# Antibody substitutions against a Ralstonia Knr4/Smi1-like protein

The target is a Knr4/Smi1-like domain-containing protein from Ralstonia.

Target sequence: MAPGYVVLWPVDKIADYNSDFEIETYAPGFVAFGGNGGGELLVFDLTGAVFMLPMIGMEPQYARRIAESFQDLAKRFQV

Starting antibody Fv, numbered sequentially along each chain: VH: QVQLQESGPGLVKPSETLSLTCTVSGSSLKRKFWHWVRQPPGKGLEGLGVIILHGITFYNSALMSRVTISKDNSKSQVSLKMSSLTAADTAVYYCARNAIGIGIDVWGQGTTVTVSS VL: DIQMTQSPSSLSASLGDRVTISCSASQGIYRNVNWYQQKPDGTVKLLIYYASRLHSGVPSRFSGSGSGTDYTLTISSLQPEDIATYYCQQYFSFPVTFGGGTKLEIK

All structures and effects here come from comparing computed predictions, not from measurement.

## Heavy-chain I100L

In CDR-H3, I100 packs against target F21. What does leucine do there?

Predicted binding is essentially unchanged, and the starting design remains the template, the best so far. L100 also meets F21, which suggests either isomer fits.

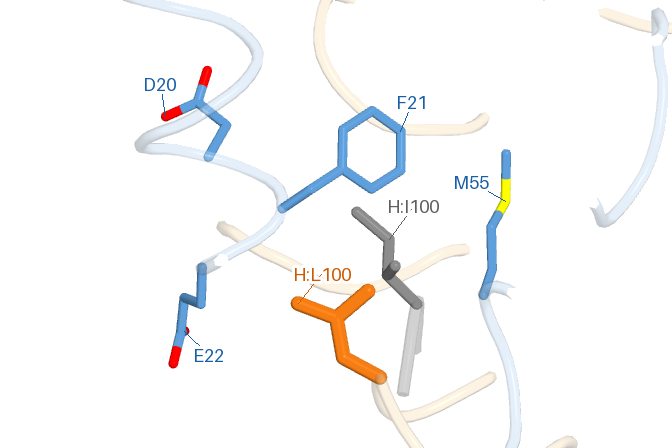
Heavy-chain I100L near target D20, F21, E22 and M55, with the old side chain gray, the new orange and the target blue. Dashes in these pictures mark polar contacts in a single prediction; some don't hold up in repeat predictions, and the text doesn't count them.

## Heavy-chain R31Y/G101S/G103H and light-chain N34G

Heavy-chain R31 forms a salt bridge with target D20, and G101 makes a backbone hydrogen bond with target G57. Heavy-chain G103 and light-chain N34 graze target I56. How does replacing all four fare?

Predicted affinity falls sharply, so the template stays. No reliable binding pose emerges, and no single substitution can be blamed.

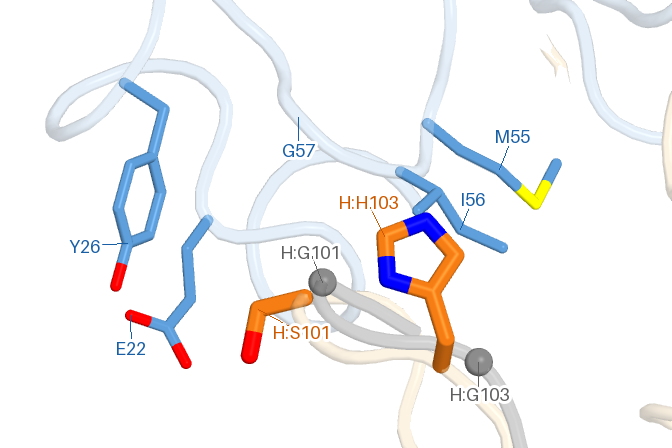
Heavy-chain G101S/G103H, overlaid on the earlier pose, near target E22, Y26 and M55–G57.

## Heavy-chain R31Y

What happens if only R31, the CDR-H1 partner of target D20, becomes tyrosine?

The variant is a poorer predicted binder and is dropped. Y31 still lies against D20, but the salt bridge is gone. This acidic spot probably prefers a positive side chain.

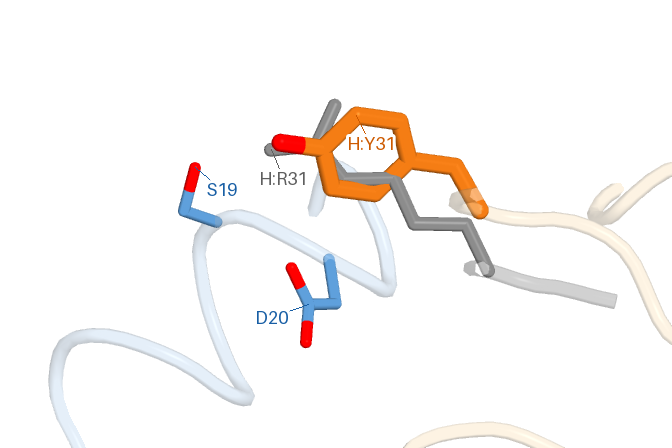
Heavy-chain R31Y beside target S19 and D20.

## Light-chain Y50L

Y50 in CDR-L2 rests on target P54, G57 and Y62. Can leucine take its place?

Predicted binding is reduced, and tyrosine stays. L50 reaches only Y62, and the antibody shifts, gaining some heavy-chain packing but losing hydrogen bonds to target G57 and E40. The broad ring may help set the docking position.

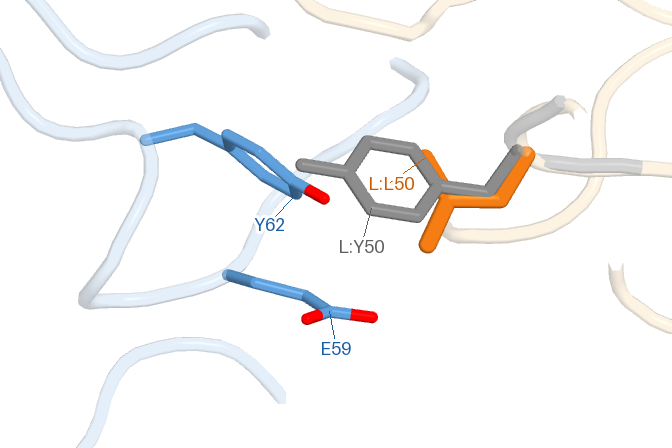
Light-chain Y50L near target E59 and Y62, with the old binder overlaid on the new pose.

## Heavy-chain H54F/G101Y and light-chain Y91R/S93I

Heavy-chain H54 contacts target Y17, and G101 bonds to target G57. Light-chain Y91 touches target I56 and bonds to G39's backbone, while S93 brushes target G37 and G38. What does this combination do?

It comes out far behind in the prediction and is discarded. Without a dependable pose, contacts cannot explain why.

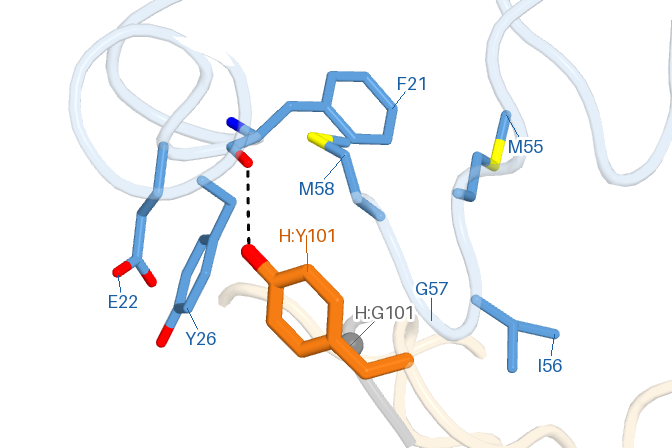
Heavy-chain G101Y amid target F21, E22, Y26 and M55–M58.

## Heavy-chain G101R

G101 holds target G57 through its backbone alone. What does an arginine side chain do here?

Predicted affinity rises, and this becomes the template. R101 keeps the backbone bond, forms a salt bridge with target E22, and both stacks against and hydrogen-bonds to target Y26. Its length and charge likely suit this acidic, aromatic patch.

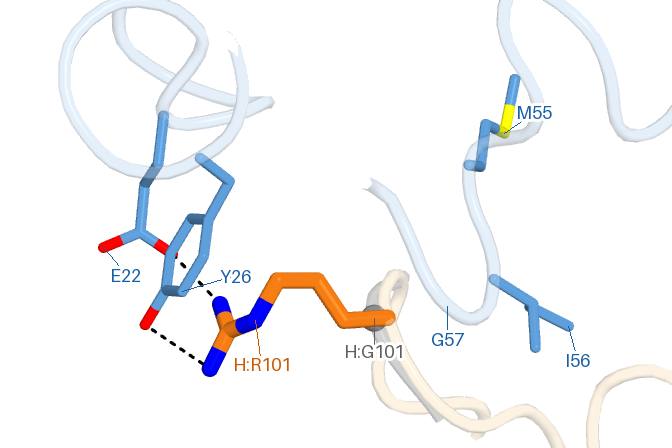
Heavy-chain G101R with target E22, Y26 and M55–G57.

## Heavy-chain F58L

F58 in CDR-H2 lies against target G37. How does leucine compare?

The substitution is predicted to be harmful and is not kept. L58 hardly reaches G37. Glycine leaves its backbone exposed, and a flat ring probably covers it better.

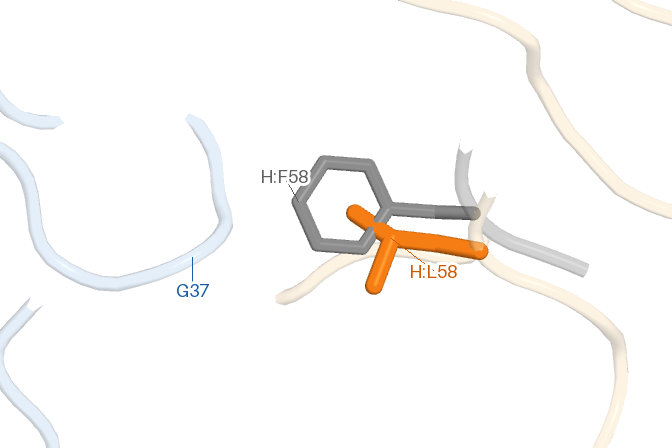
Heavy-chain F58L beside target G37.

## Heavy-chain I100V/I102T and light-chain N34Q/F92G

Heavy-chain I100 now contacts target F21 and M55, while heavy-chain I102 and light-chain N34 skim target I56. Light-chain F92 leans on target E40, with backbone bonds to N36 and G39. What follows from changing them together?

Predicted binding is reduced, leaving the template in place. V100 loses M55, and G92 loses E40 and G39, while T102 and Q34 remain marginal. Thinner packing may be responsible, though no substitution is isolated.

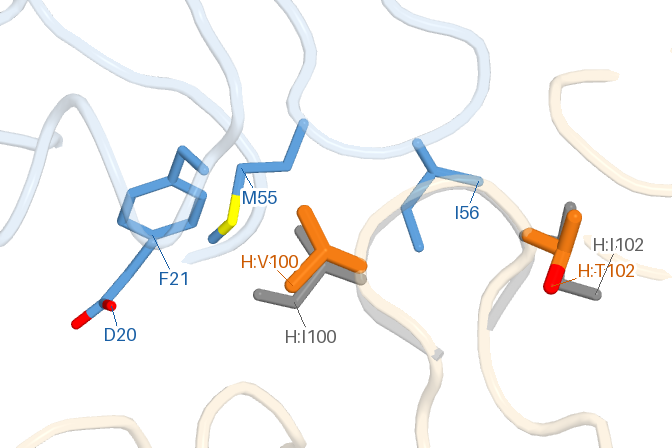
Heavy-chain I100V/I102T near target D20, F21, M55 and I56.

## Heavy-chain R31K/F33Y/I52V/L53P

R31 engages target S19 and D20, F33 contacts F21 and M55, I52 has no stable partner, and L53 covers Y17, D20 and F21. How does this reworking of CDR-H1 and CDR-H2 fare?

It is a better predicted binder and becomes the template. The pose shifts: Y33 adds target I56 and a hydrogen bond to M55's backbone, V52 reaches F21, and P53 retains D20 and F21. K31 lies against D20 and E22 without the old salt bridge, and heavy-chain R101 loses its bond to target G57. Fuller coverage of the hydrophobic patch may outweigh such losses, but the credit belongs to the group.

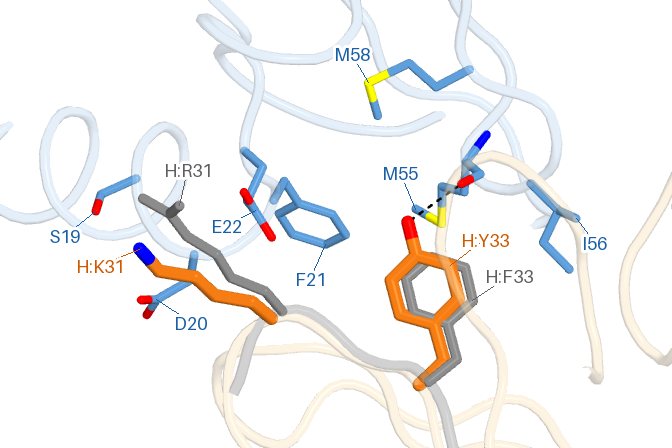
Heavy-chain R31K/F33Y near target S19–E22, M55, I56 and M58, with the old binder overlaid on the new pose.

## Heavy-chain H54N/F58S/R101K and light-chain F94L

In this pose, heavy-chain H54 contacts target D16, Y17 and D20, F58 covers G37 and M55, and R101 meets Y26 and E59. Light-chain F94 spans target G38, G39, M55 and I56. What do these smaller side chains do?

The variant falls far behind in the prediction and is set aside. K101 gains a salt bridge with E59, but N54 gives up D16 and D20, S58 loses M55, and L94 loses M55 and I56. Removing several rings at once probably costs too much packing.

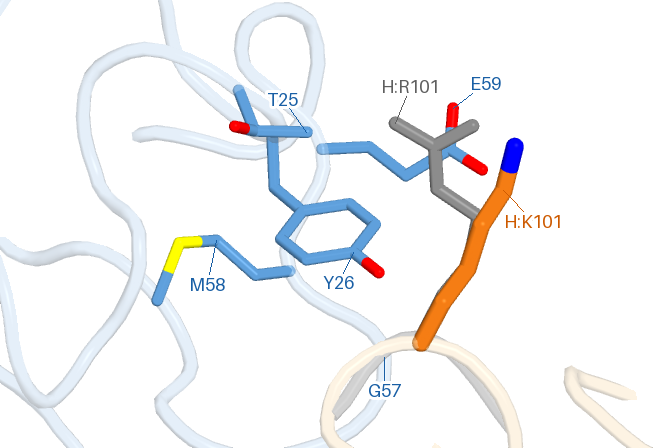
Heavy-chain R101K near target T25, Y26 and G57–E59.

## Heavy-chain H54Y/F58L and light-chain Y91E/F94P

Heavy-chain H54 hydrogen-bonds to target D20, and F58 contacts M55. Light-chain Y91 and F94 both touch target I56. What happens when all four change?

Predicted affinity drops steeply, and the template stands. The complex has no trustworthy pose, so the cause is unclear, although F58L alone was already unfavorable.

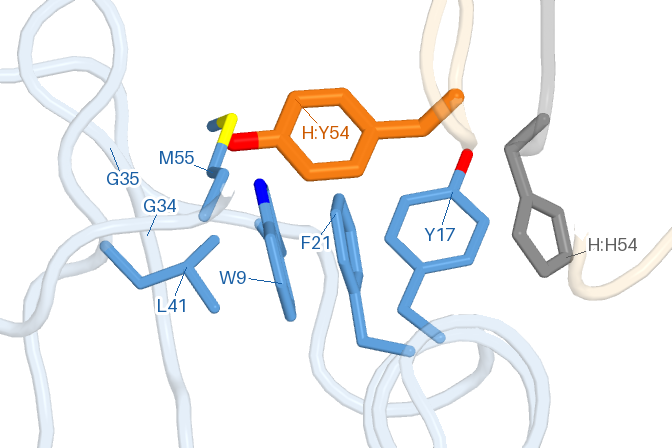
Heavy-chain H54Y amid target W9, Y17, F21, G34, G35, L41 and M55.

## Light-chain F92R

Since the pose shifted, F92 in CDR-L3 only grazes target G38. What does arginine do in its place?

Predicted binding is improved, making this the template. R92 forms a salt bridge with target E40, which apparently outweighs repulsion from nearby target R64.

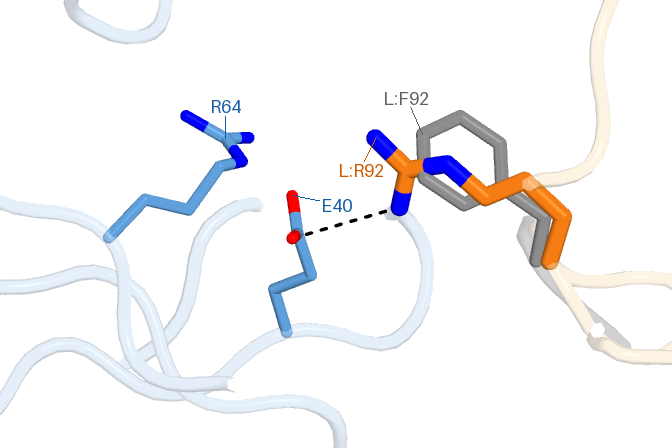
Light-chain F92R with target E40 and R64.

## Heavy-chain Y33I/I56V and light-chain Y50L/Y91L

Heavy-chain Y33 contacts target F21, M55 and I56, while the heavy chain's own I56 brushes target W9 and Y17. Light-chain Y50 packs and hydrogen-bonds with target Y62, and Y91 touches target I56. How do smaller aliphatic residues fare?

The variant is a much poorer predicted binder and is dropped. I33 keeps only target I56, L50 trades Y62 for G57, V56 has no lasting contact, and L91 retains its partner. Lost rings and hydroxyl bonds plausibly share the blame.

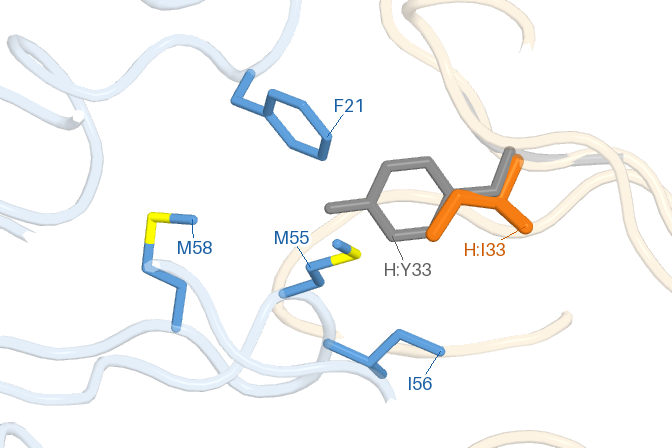
Heavy-chain Y33I near target F21, M55, I56 and M58.

## Light-chain H55Q

H55 in CDR-L2 makes no consistent target contact. Does glutamine matter here?

The substitution is predicted to be harmless, with no clear gain, so the template stays. Q55 also makes no contact, which likely explains the tie.

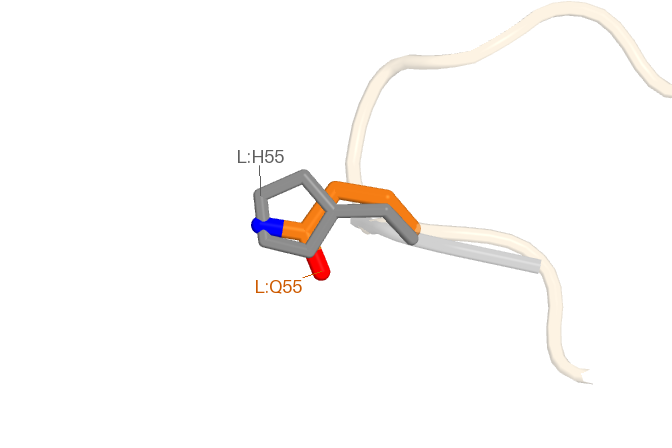
Light-chain H55Q, with no target residue close enough to draw.

## Light-chain R31N

The light chain's R31, in CDR-L1, has no stable target partner. What does removing its charge do?

Predicted binding is about the same, and arginine is retained. N31 finds no partner either, suggesting that charge matters little this far from the target.

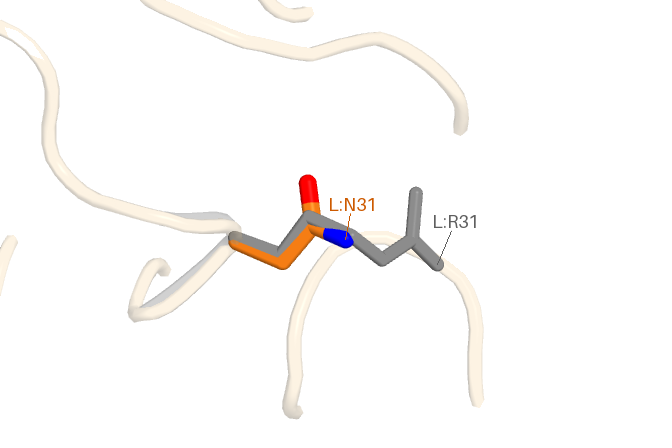
Light-chain R31N, with no target residue near enough to show.

## Heavy-chain Y33E

Y33 sits on target F21, M55 and I56 and bonds to M55's backbone. How does glutamate fare there?

Predicted affinity falls sharply, so tyrosine stays. E33 scarcely touches M55, the antibody shifts, and heavy-chain V52 loses target F21 and M55. A short, charged side chain seems ill suited to this hydrophobic patch.

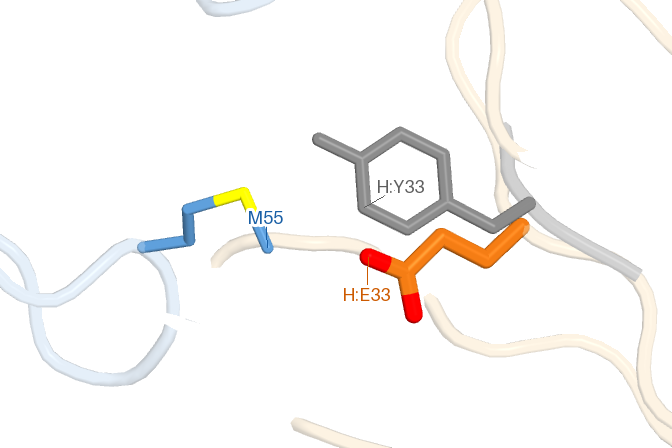
Heavy-chain Y33E beside target M55, with the old binder overlaid on the new pose.

## Heavy-chain N98R

N98 in CDR-H3 rests against target I56. What does arginine do at this position?

It is predicted to be very harmful and is not kept. R98 still touches I56, but the pose moves and heavy-chain Y33 loses both its packing and its hydrogen bond with target M55. Arginine is probably too bulky here.

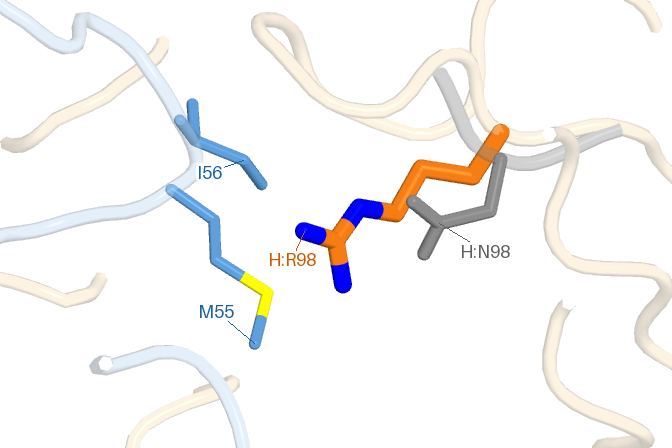
Heavy-chain N98R near target M55 and I56, with the old binder overlaid on the new pose.

## What this target wants

The best design, from step 12, carries heavy-chain R31K/F33Y/I52V/L53P/G101R and light-chain F92R. It is a far better predicted binder than the start, with a confidently modelled interface.

Final sequence: VH: QVQLQESGPGLVKPSETLSLTCTVSGSSLKKKYWHWVRQPPGKGLEGLGVIVPHGITFYNSALMSRVTISKDNSKSQVSLKMSSLTAADTAVYYCARNAIRIGIDVWGQGTTVTVSS VL: DIQMTQSPSSLSASLGDRVTISCSASQGIYRNVNWYQQKPDGTVKLLIYYASRLHSGVPSRFSGSGSGTDYTLTISSLQPEDIATYYCQQYRSFPVTFGGGTKLEIK

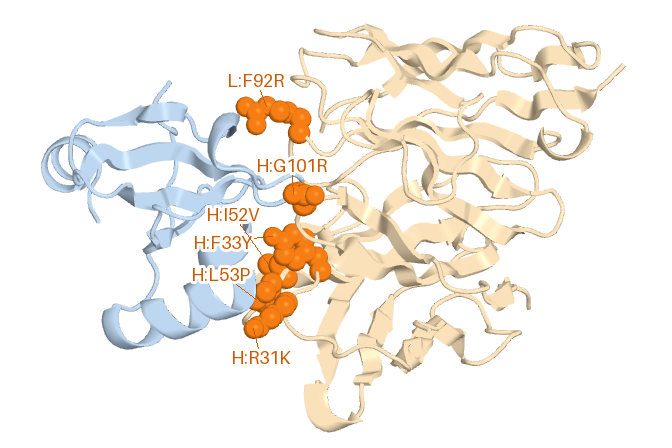
The final complex, with the target pale blue, the binder pale orange and side chains that differ from the start as orange spheres.

The predictions favor covering target F21, M55 and I56 with aromatic and aliphatic side chains. Heavy-chain Y33 is central, adding a hydrogen bond to M55's backbone. Heavy-chain V52, P53 and I100 and light-chain Y91 surround it, with compact heavy-chain N98 against target I56.

Rings also appear to suit the target's G37–G39 loop, met by heavy-chain F58 and light-chain F94, and target Y62, met by light-chain Y50. Heavy-chain H54 supplies a hydrogen bond to target D20.

Along the acidic rim, the predictions favor long, positive side chains: heavy-chain K31 by target D20 and E22, heavy-chain R101 by Y26 and E59, light-chain R53 by E59, and light-chain R92 by E40.

They disfavor glutamate at heavy-chain 33, arginine at heavy-chain 98, tyrosine at heavy-chain 31, and leucine in place of the rings at heavy-chain 58 or light-chain 50. The substitutions tried away from the interface make little predicted difference.